Client: My target is a histone acetyltransferase Rv0428c-like SH3 domain-containing protein from Micrococcaceae: MLNIDDLRPGDRVVLRYRLDQPAPTGHGETLTDALGEIVTVTETSVSVQTRREVVTVKRSRITHAKRVPPPPPRRARRPQQQ

The starting nanobody is: QVQLQESGGGLVQPGSSLRLSCAASGFDDYYYDMHWVRQAPGKGPEWVSSINWDGSEINYATSVKGRFSISRDNPSKTLYLQMNSLRPEDSAVYYCAANSVYRFYYSRLEFQYRGQGTQVTVSS

A model of the two together, with the target as the first chain:
């Protein structure tokens, strides 16, 4: 687990954070994950480039963070099977 | 297809040691956090220990800390649990489990993959 203060642009991470509002049905707070590369860190927020979009999360809503390995590189197929 | 296969269980006397193994197959990579979970007859599952994908974070349940040691060998895709100073209350089916590093999970008992278990019985 990372301390939120250790997050830096260029880190590949997964962040777990609280969504902006509780569910209207009273189910309590909803947590979600953002997976990607950190692009911006400010005093109040962290922005993560996910596969689809940049997700900006208030630092106060982040509950967990960890660095993750990059996806495995695509393997070149070896033609050498003699 | 991903499979986890535990081995090394048995019937032993209190104070004995056992080493459990879990062989993983069907994974494309080794980016999984690994866990041991146990379940005694008539009880719910109990998380025992975890080790992250590169071995840099290791955790134990309070009931086993100091007696059990988790380790993993990524080239062979094998997870281990060394169990020392075994007590009758350690008797259970022990399960190996694996979770992708690319997400968080809602509880200690939520697992993407789980094996079929190996029986450990500690009895005089």
């Amino acid at each position: 687990m990372l301390n939120i203060d250790d997050l830096r642009p260029g880190d590949r991470v997964v962040l777990r954070y609280r969504l902006d509002q509780p569910a209207p049905t009273g189910h309590g707070e909803t947590l979600t994950d953002a997976l990607g590369e950190i692009v911006t860190v400010t005093e109040t927020s962290v922005s993560v480039q996910t596969r689809r979009e940049v997700v900006t999360v208030k630092r106060s809503r982040i509950t967990h963070a960890k660095r993750v390995p990059p996806p495995p590189p695509r393997r070149a197929r070896r033609p050498q099977q003699q | 297809q991903v499979q986890l296969q535990e081995s090394g269980g048995g019937l032993v006397q209190p104070g004995s040691s056992l080493r459990l193994s879990c062989a993983a197959s069907g994974f494309d990579d080794y980016y999984y956090d690994m866990h041991w979970v146990r379940q005694a007859p008539g009880k719910g599952p109990e998380w025992v220990s975890s080790i992250n994908w590169d071995g840099s974070e290791i955790n134990y349940a309070t009931s086993v800390k100091g007696r059990f040691s988790i380790s993993r060998d990524n080239p062979s895709k094998t997870l281990y649990l060394q169990m020392n100073s075994l007590r009758p209350e350690d008797s259970a089916v022990y399960y190996c489990a694996a979770n992708s590093v690319y997400r968080f999970y809602y509880s200690r008992l939520e697992f993407q993959y789980r094996g079929q278990g190996t029986q450990v019985t500690v009895s005089s």

Where do they meet?

Consultant: On target strands bearing Val14, Arg16 and His64 to Arg67, and the proline-rich loop that follows. The binder's CDR3 lies along the strands, while CDR1 and CDR2 reach target Pro69. Numbering is sequential along each chain, without an antibody scheme. All structures and effects on binding here are a prediction model's presumably reasonable guesses, not measurements.

Client: What does the mutation Y106D do? In CDR3, Tyr106 hydrogen-bonds to the backbone of target Leu31.

Consultant: It is expected to enhance affinity. Asp106 forms a salt bridge with target Arg16, so complementary charge probably helps. This candidate becomes the working design.

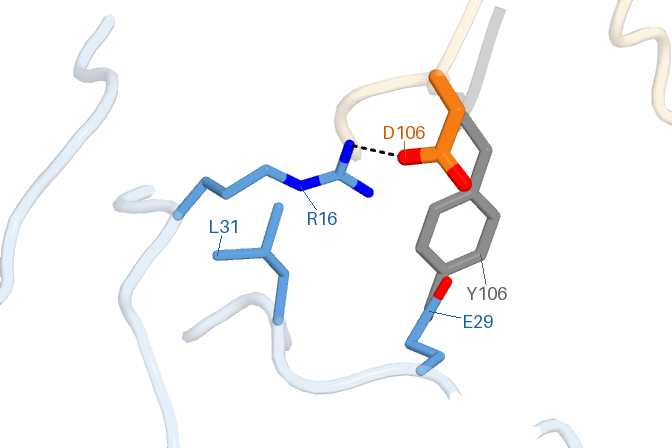
Y106D, with the old side chain gray, the new one orange, and target Arg16, Glu29 and Leu31 blue. Only one of the repeated predictions is pictured each time, with dashes for its possible hydrogen bonds; the description keeps to bonds found in a majority of the models.

Client: And D106I, replacing that partner of target Arg16?

Consultant: That is a far poorer predicted binder, so Asp106 stays. The nanobody cannot be placed reliably, which leaves no contacts to interpret.

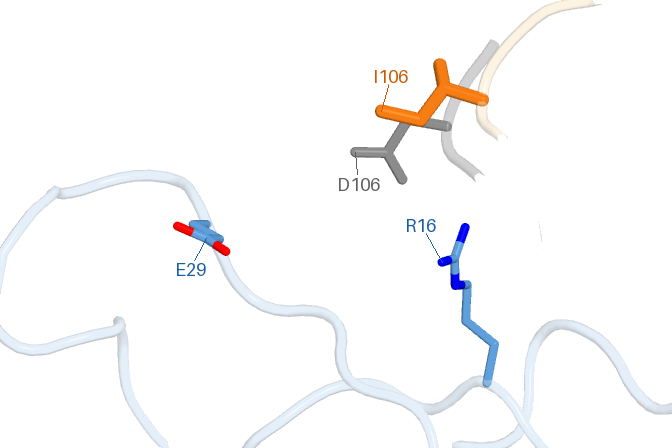
D106I, shown with target Arg16 and Glu29.

Client: What about F104I? This CDR3 phenylalanine nestles among target Met1, Val14 to Arg16, Asp33 and His64 to Lys66.

Consultant: The predicted effect is negative. Isoleucine reaches only Val14, Arg16 and His64 of that patch, apparently covering less than the broad ring. Phe104 is kept.

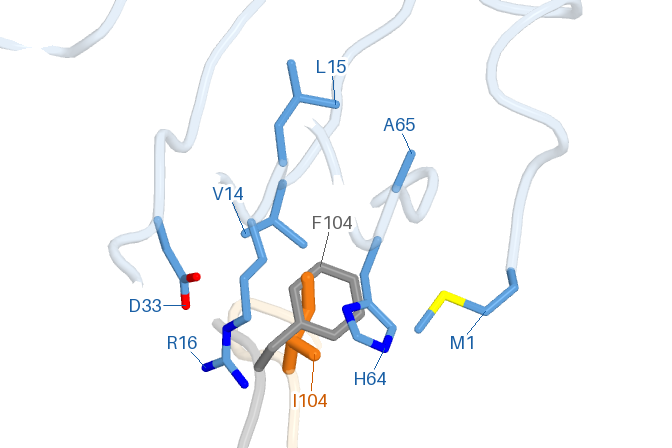
F104I amid target residues including Val14, Arg16 and His64.

Client: How does D106F fare, with a ring replacing the aspartate paired with target Arg16?

Consultant: It is predicted to weaken binding greatly. Phe106 rests against target Arg16 and Leu31, but nonpolar contact seems a poor substitute for charge here. Asp106 remains.

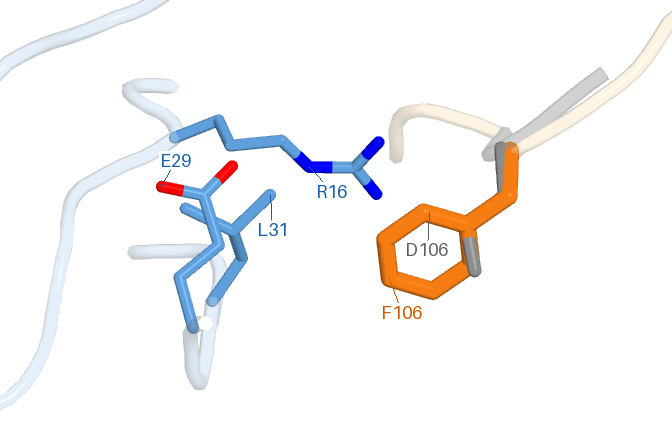
D106F beside target Arg16, Glu29 and Leu31.

Client: In CDR1, Asp29 makes a salt bridge with target Arg78. What happens with D29F?

Consultant: It gives a better predicted binder and is carried forward. Phe29 has no lasting target contact, but the nanobody shifts: its Tyr30 meets target Pro69, its Tyr31 bonds to the target's Pro70 backbone, and its Asp33 pairs with target Lys66. Binder Tyr102 releases those prolines. The benefit may therefore be indirect.

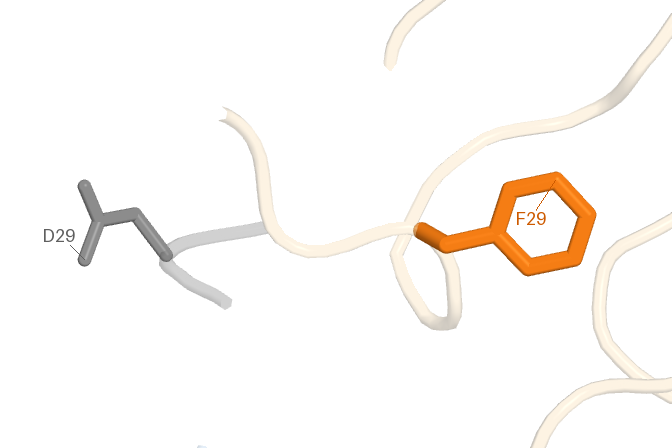
D29F, with the old binder laid onto the new pose and no target residue close enough to draw.

Client: And S107N, at a CDR3 serine with no steady partner on the target?

Consultant: Predicted affinity is essentially unchanged. Asparagine finds no partner either, which probably explains it. Ser107 stays.

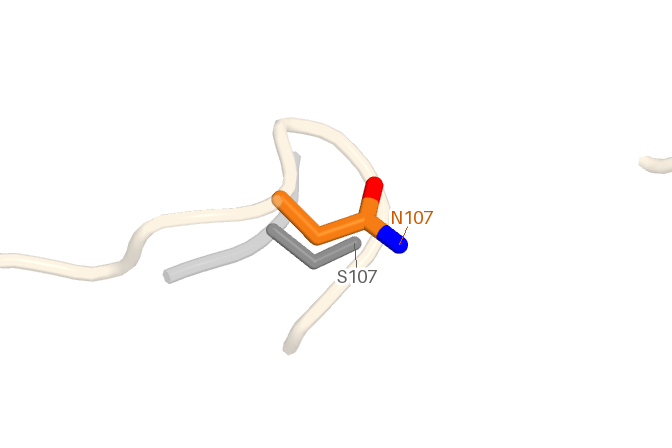
S107N, with no target residue near enough to show.

Client: Suppose it comes as Y30L/S107N? Tyr30 in CDR1 leans on target Pro69.

Consultant: The predicted effect is neutral, and neither mutation is adopted. Leu30 still touches Pro69, and binder Val101 adds contact with target Val68. Leucine appears to serve about as well as the ring.

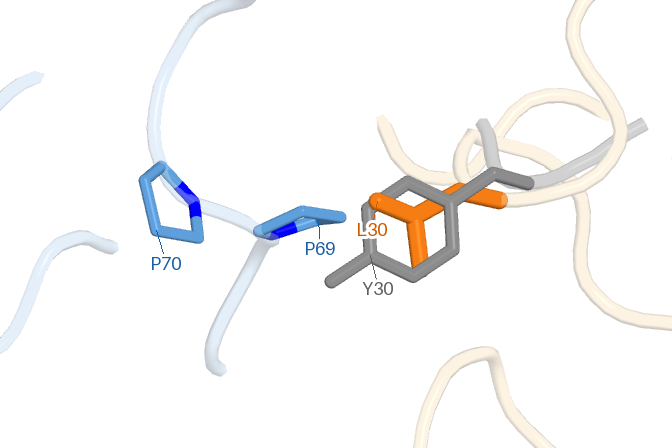
Y30L from Y30L/S107N, with target Pro69 and Pro70.

Client: What of Y30L/Q112D? That changes the same neighbor of target Pro69, plus a CDR3 glutamine without stable target contact.

Consultant: This pair is predicted to strengthen binding, and both join the working design. Leu30 keeps the proline contact, and binder Ser100 gains a backbone hydrogen bond to target Lys66. The previous candidate hints that Asp112 matters, but it is not isolated and holds no target residue, so the cause is unclear.

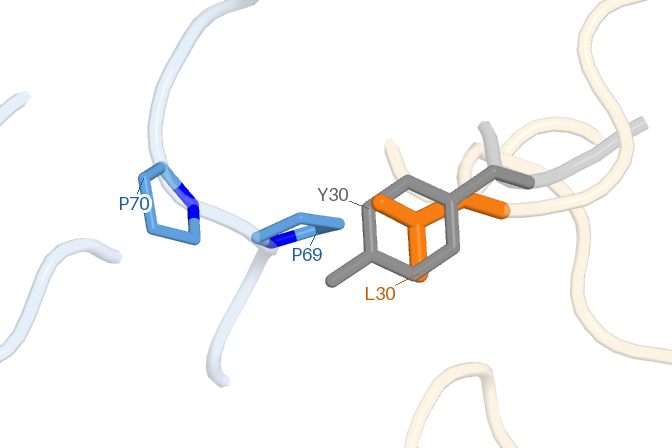
Y30L from Y30L/Q112D, with target Pro69 and Pro70.

Client: How about D54W/F104I? Asp54 in CDR2 pairs with target Arg67, while Phe104 covers the strand patch.

Consultant: Together they are expected to reduce affinity sharply and are set aside. Trp54 loses the salt bridge, Ile104 covers less, and binder Trp53 loosens its hold on target Arg67 and Val68. Both mutations may contribute.

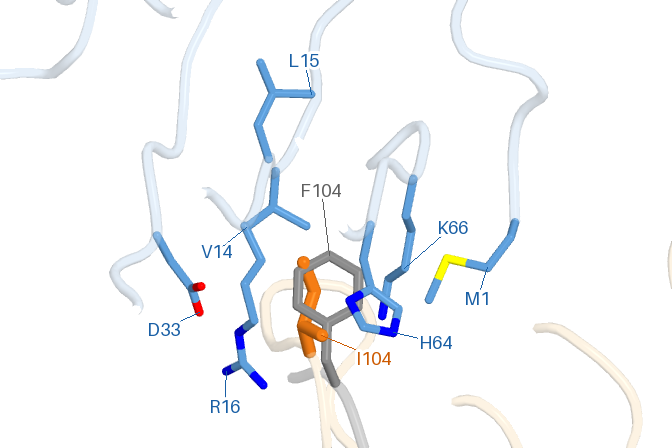
F104I from D54W/F104I, with target residues including Val14, Leu15, Arg16 and His64.

Client: Binder Trp53 lies along target Arg67 to Pro70 and hydrogen-bonds to the Arg67 backbone. What does W53D do?

Consultant: Its predicted effect is strongly negative, so Trp53 stays. Asp53 makes no sustained contact, and the binder's Tyr31, Asp33 and Glu57 lose polar links, although its Tyr102 returns to the prolines. The large indole probably seats this loop in a way a small acid cannot.

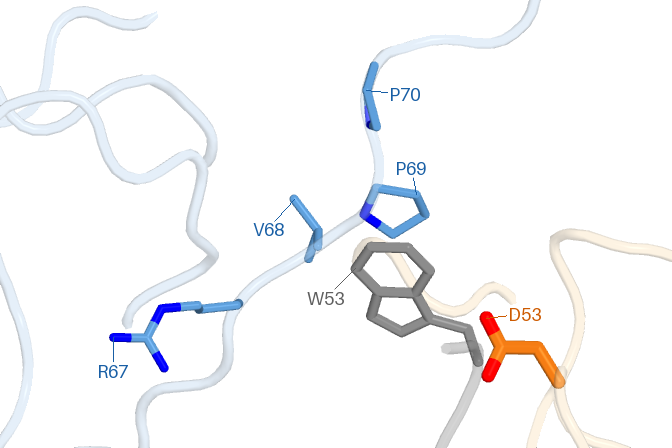
W53D against target Arg67, Val68, Pro69 and Pro70.

Client: And W53M/F104N, exchanging the rings on that loop and on the strand patch?

Consultant: This candidate is a much poorer predicted binder and is dropped. No trustworthy arrangement of the complex emerges. Losing both broad surfaces is a plausible cause, though their shares cannot be separated.

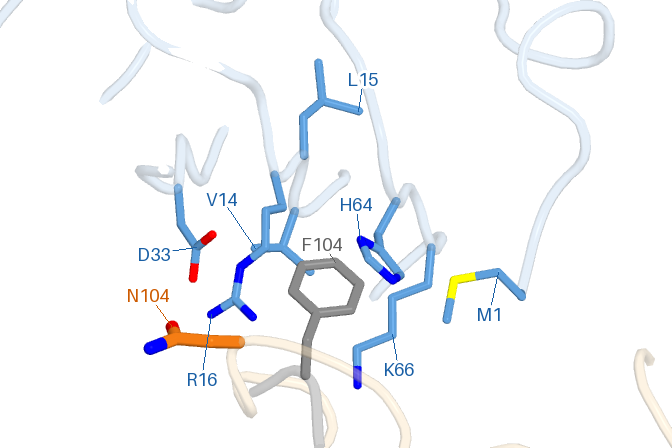
F104N from W53M/F104N, laid onto the earlier design's pose, with target residues including Val14, Arg16 and His64.

Client: What about Y31E/D112Q? Tyr31 touches target Pro69 and Pro72 and bonds to the Pro70 backbone; Asp112 has no regular target partner.

Consultant: The pair is predicted to weaken binding and is not kept. Glu31 trades the prolines for a salt bridge with target Arg77, and binder Ser100 loses its backbone bond. Aromatic rings suit proline surfaces, which may explain the loss, but the reversal at 112 could also matter.

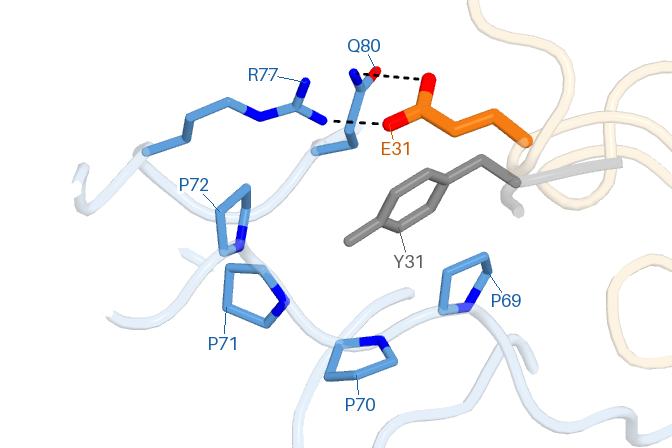
Y31E from Y31E/D112Q, with target Pro69 to Pro72, Arg77 and Gln80.

Client: In CDR3, Arg103 makes a backbone hydrogen bond to target Lys66. How does R103S compare?

Consultant: Expected affinity stays about level, and Arg103 is retained. Serine makes the same bond, suggesting that the main chain does the work here.

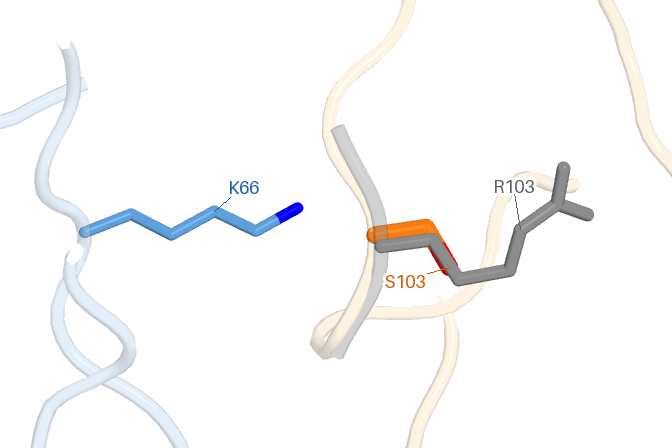
R103S next to target Lys66.

Client: What does D54W do alone, at the aspartate paired with target Arg67?

Consultant: It is expected to reduce affinity greatly, even with Phe104 intact. Tryptophan finds no steady contact, and neighboring Trp53 loses its bond to the Arg67 backbone. The salt bridge likely helps position CDR2, and Asp54 stays.

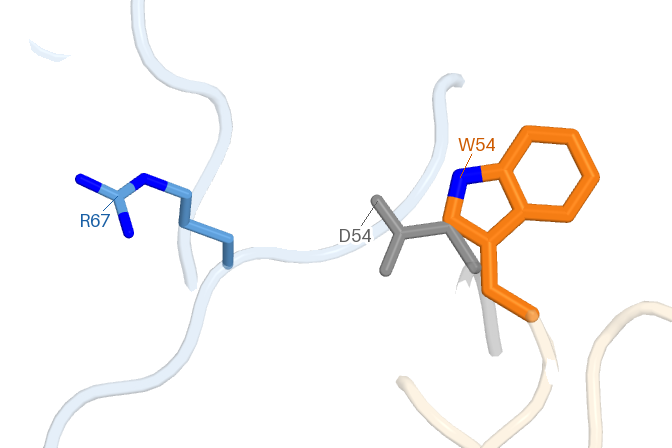
D54W near target Arg67.

Client: And S56E? This CDR2 serine hydrogen-bonds to the same arginine.

Consultant: Predicted binding hardly changes, so Ser56 remains. Glutamate only grazes target Arg67; an opposite charge nearby seems to add little without a close pairing.

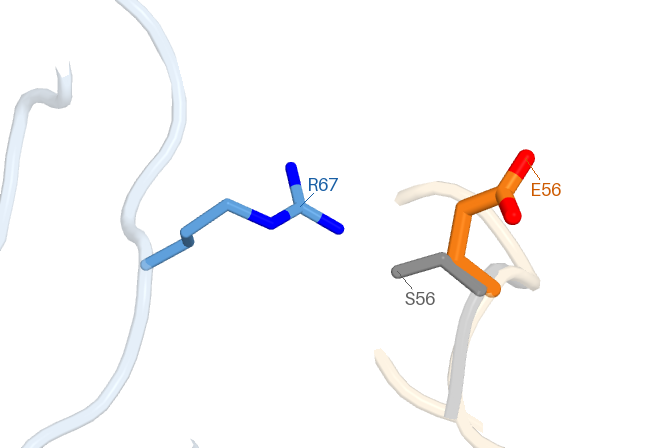
S56E alongside target Arg67.

Client: What about S100T in CDR3, where the serine's backbone bonds to target Lys66?

Consultant: It is predicted to weaken binding severely and is not adopted. Thr100 loses that bond and merely brushes Lys66. Its branched side chain may disturb the loop's shape, though the contacts alone do not explain so large an effect.

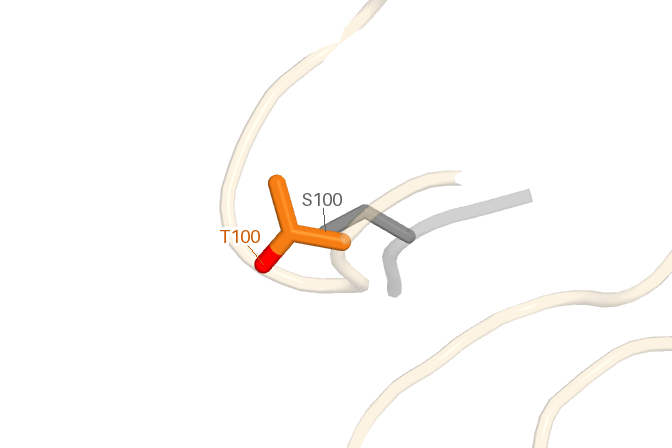
S100T, with no target residue within drawing range.

Client: Which candidate ranks highest overall?

Consultant: The one carrying D29F/Y30L/Y106D/Q112D. It is a far better predicted binder than the start, with moderate confidence in its modelled interface. Its sequence is: QVQLQESGGGLVQPGSSLRLSCAASGFDFLYYDMHWVRQAPGKGPEWVSSINWDGSEINYATSVKGRFSISRDNPSKTLYLQMNSLRPEDSAVYYCAANSVYRFYDSRLEFDYRGQGTQVTVSS

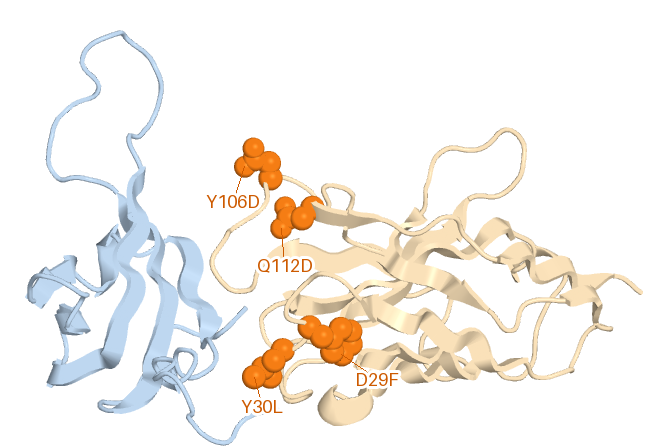
The whole final complex, with the target pale blue, the binder pale orange and side chains that differ from the start as orange spheres.

Client: So what does this target want from a binder?

Consultant: The predictions favor large aromatic side chains at the core: binder Phe104 on the strands, and Trp53, probably with Tyr31, along the proline-rich loop. Around them they favor acids facing basic residues, with binder Asp54 at target Arg67 and binder Asp33 at target Lys66. Aspartate is also the best residue tried at 106, although its bridge to target Arg16 comes and goes and is absent from the final model.

Binder residues 100, 101 and 103 hold target Lys66 through their backbones; serine is preferred to threonine at 100, while 103 accepts arginine or serine. Phe29 seems to help indirectly, and positions 30, 56 and 107 tolerate the changes tried. The predictions argue against shrinking the core rings, putting bulky nonpolar residues at 54 or 106, or adding a branch at 100.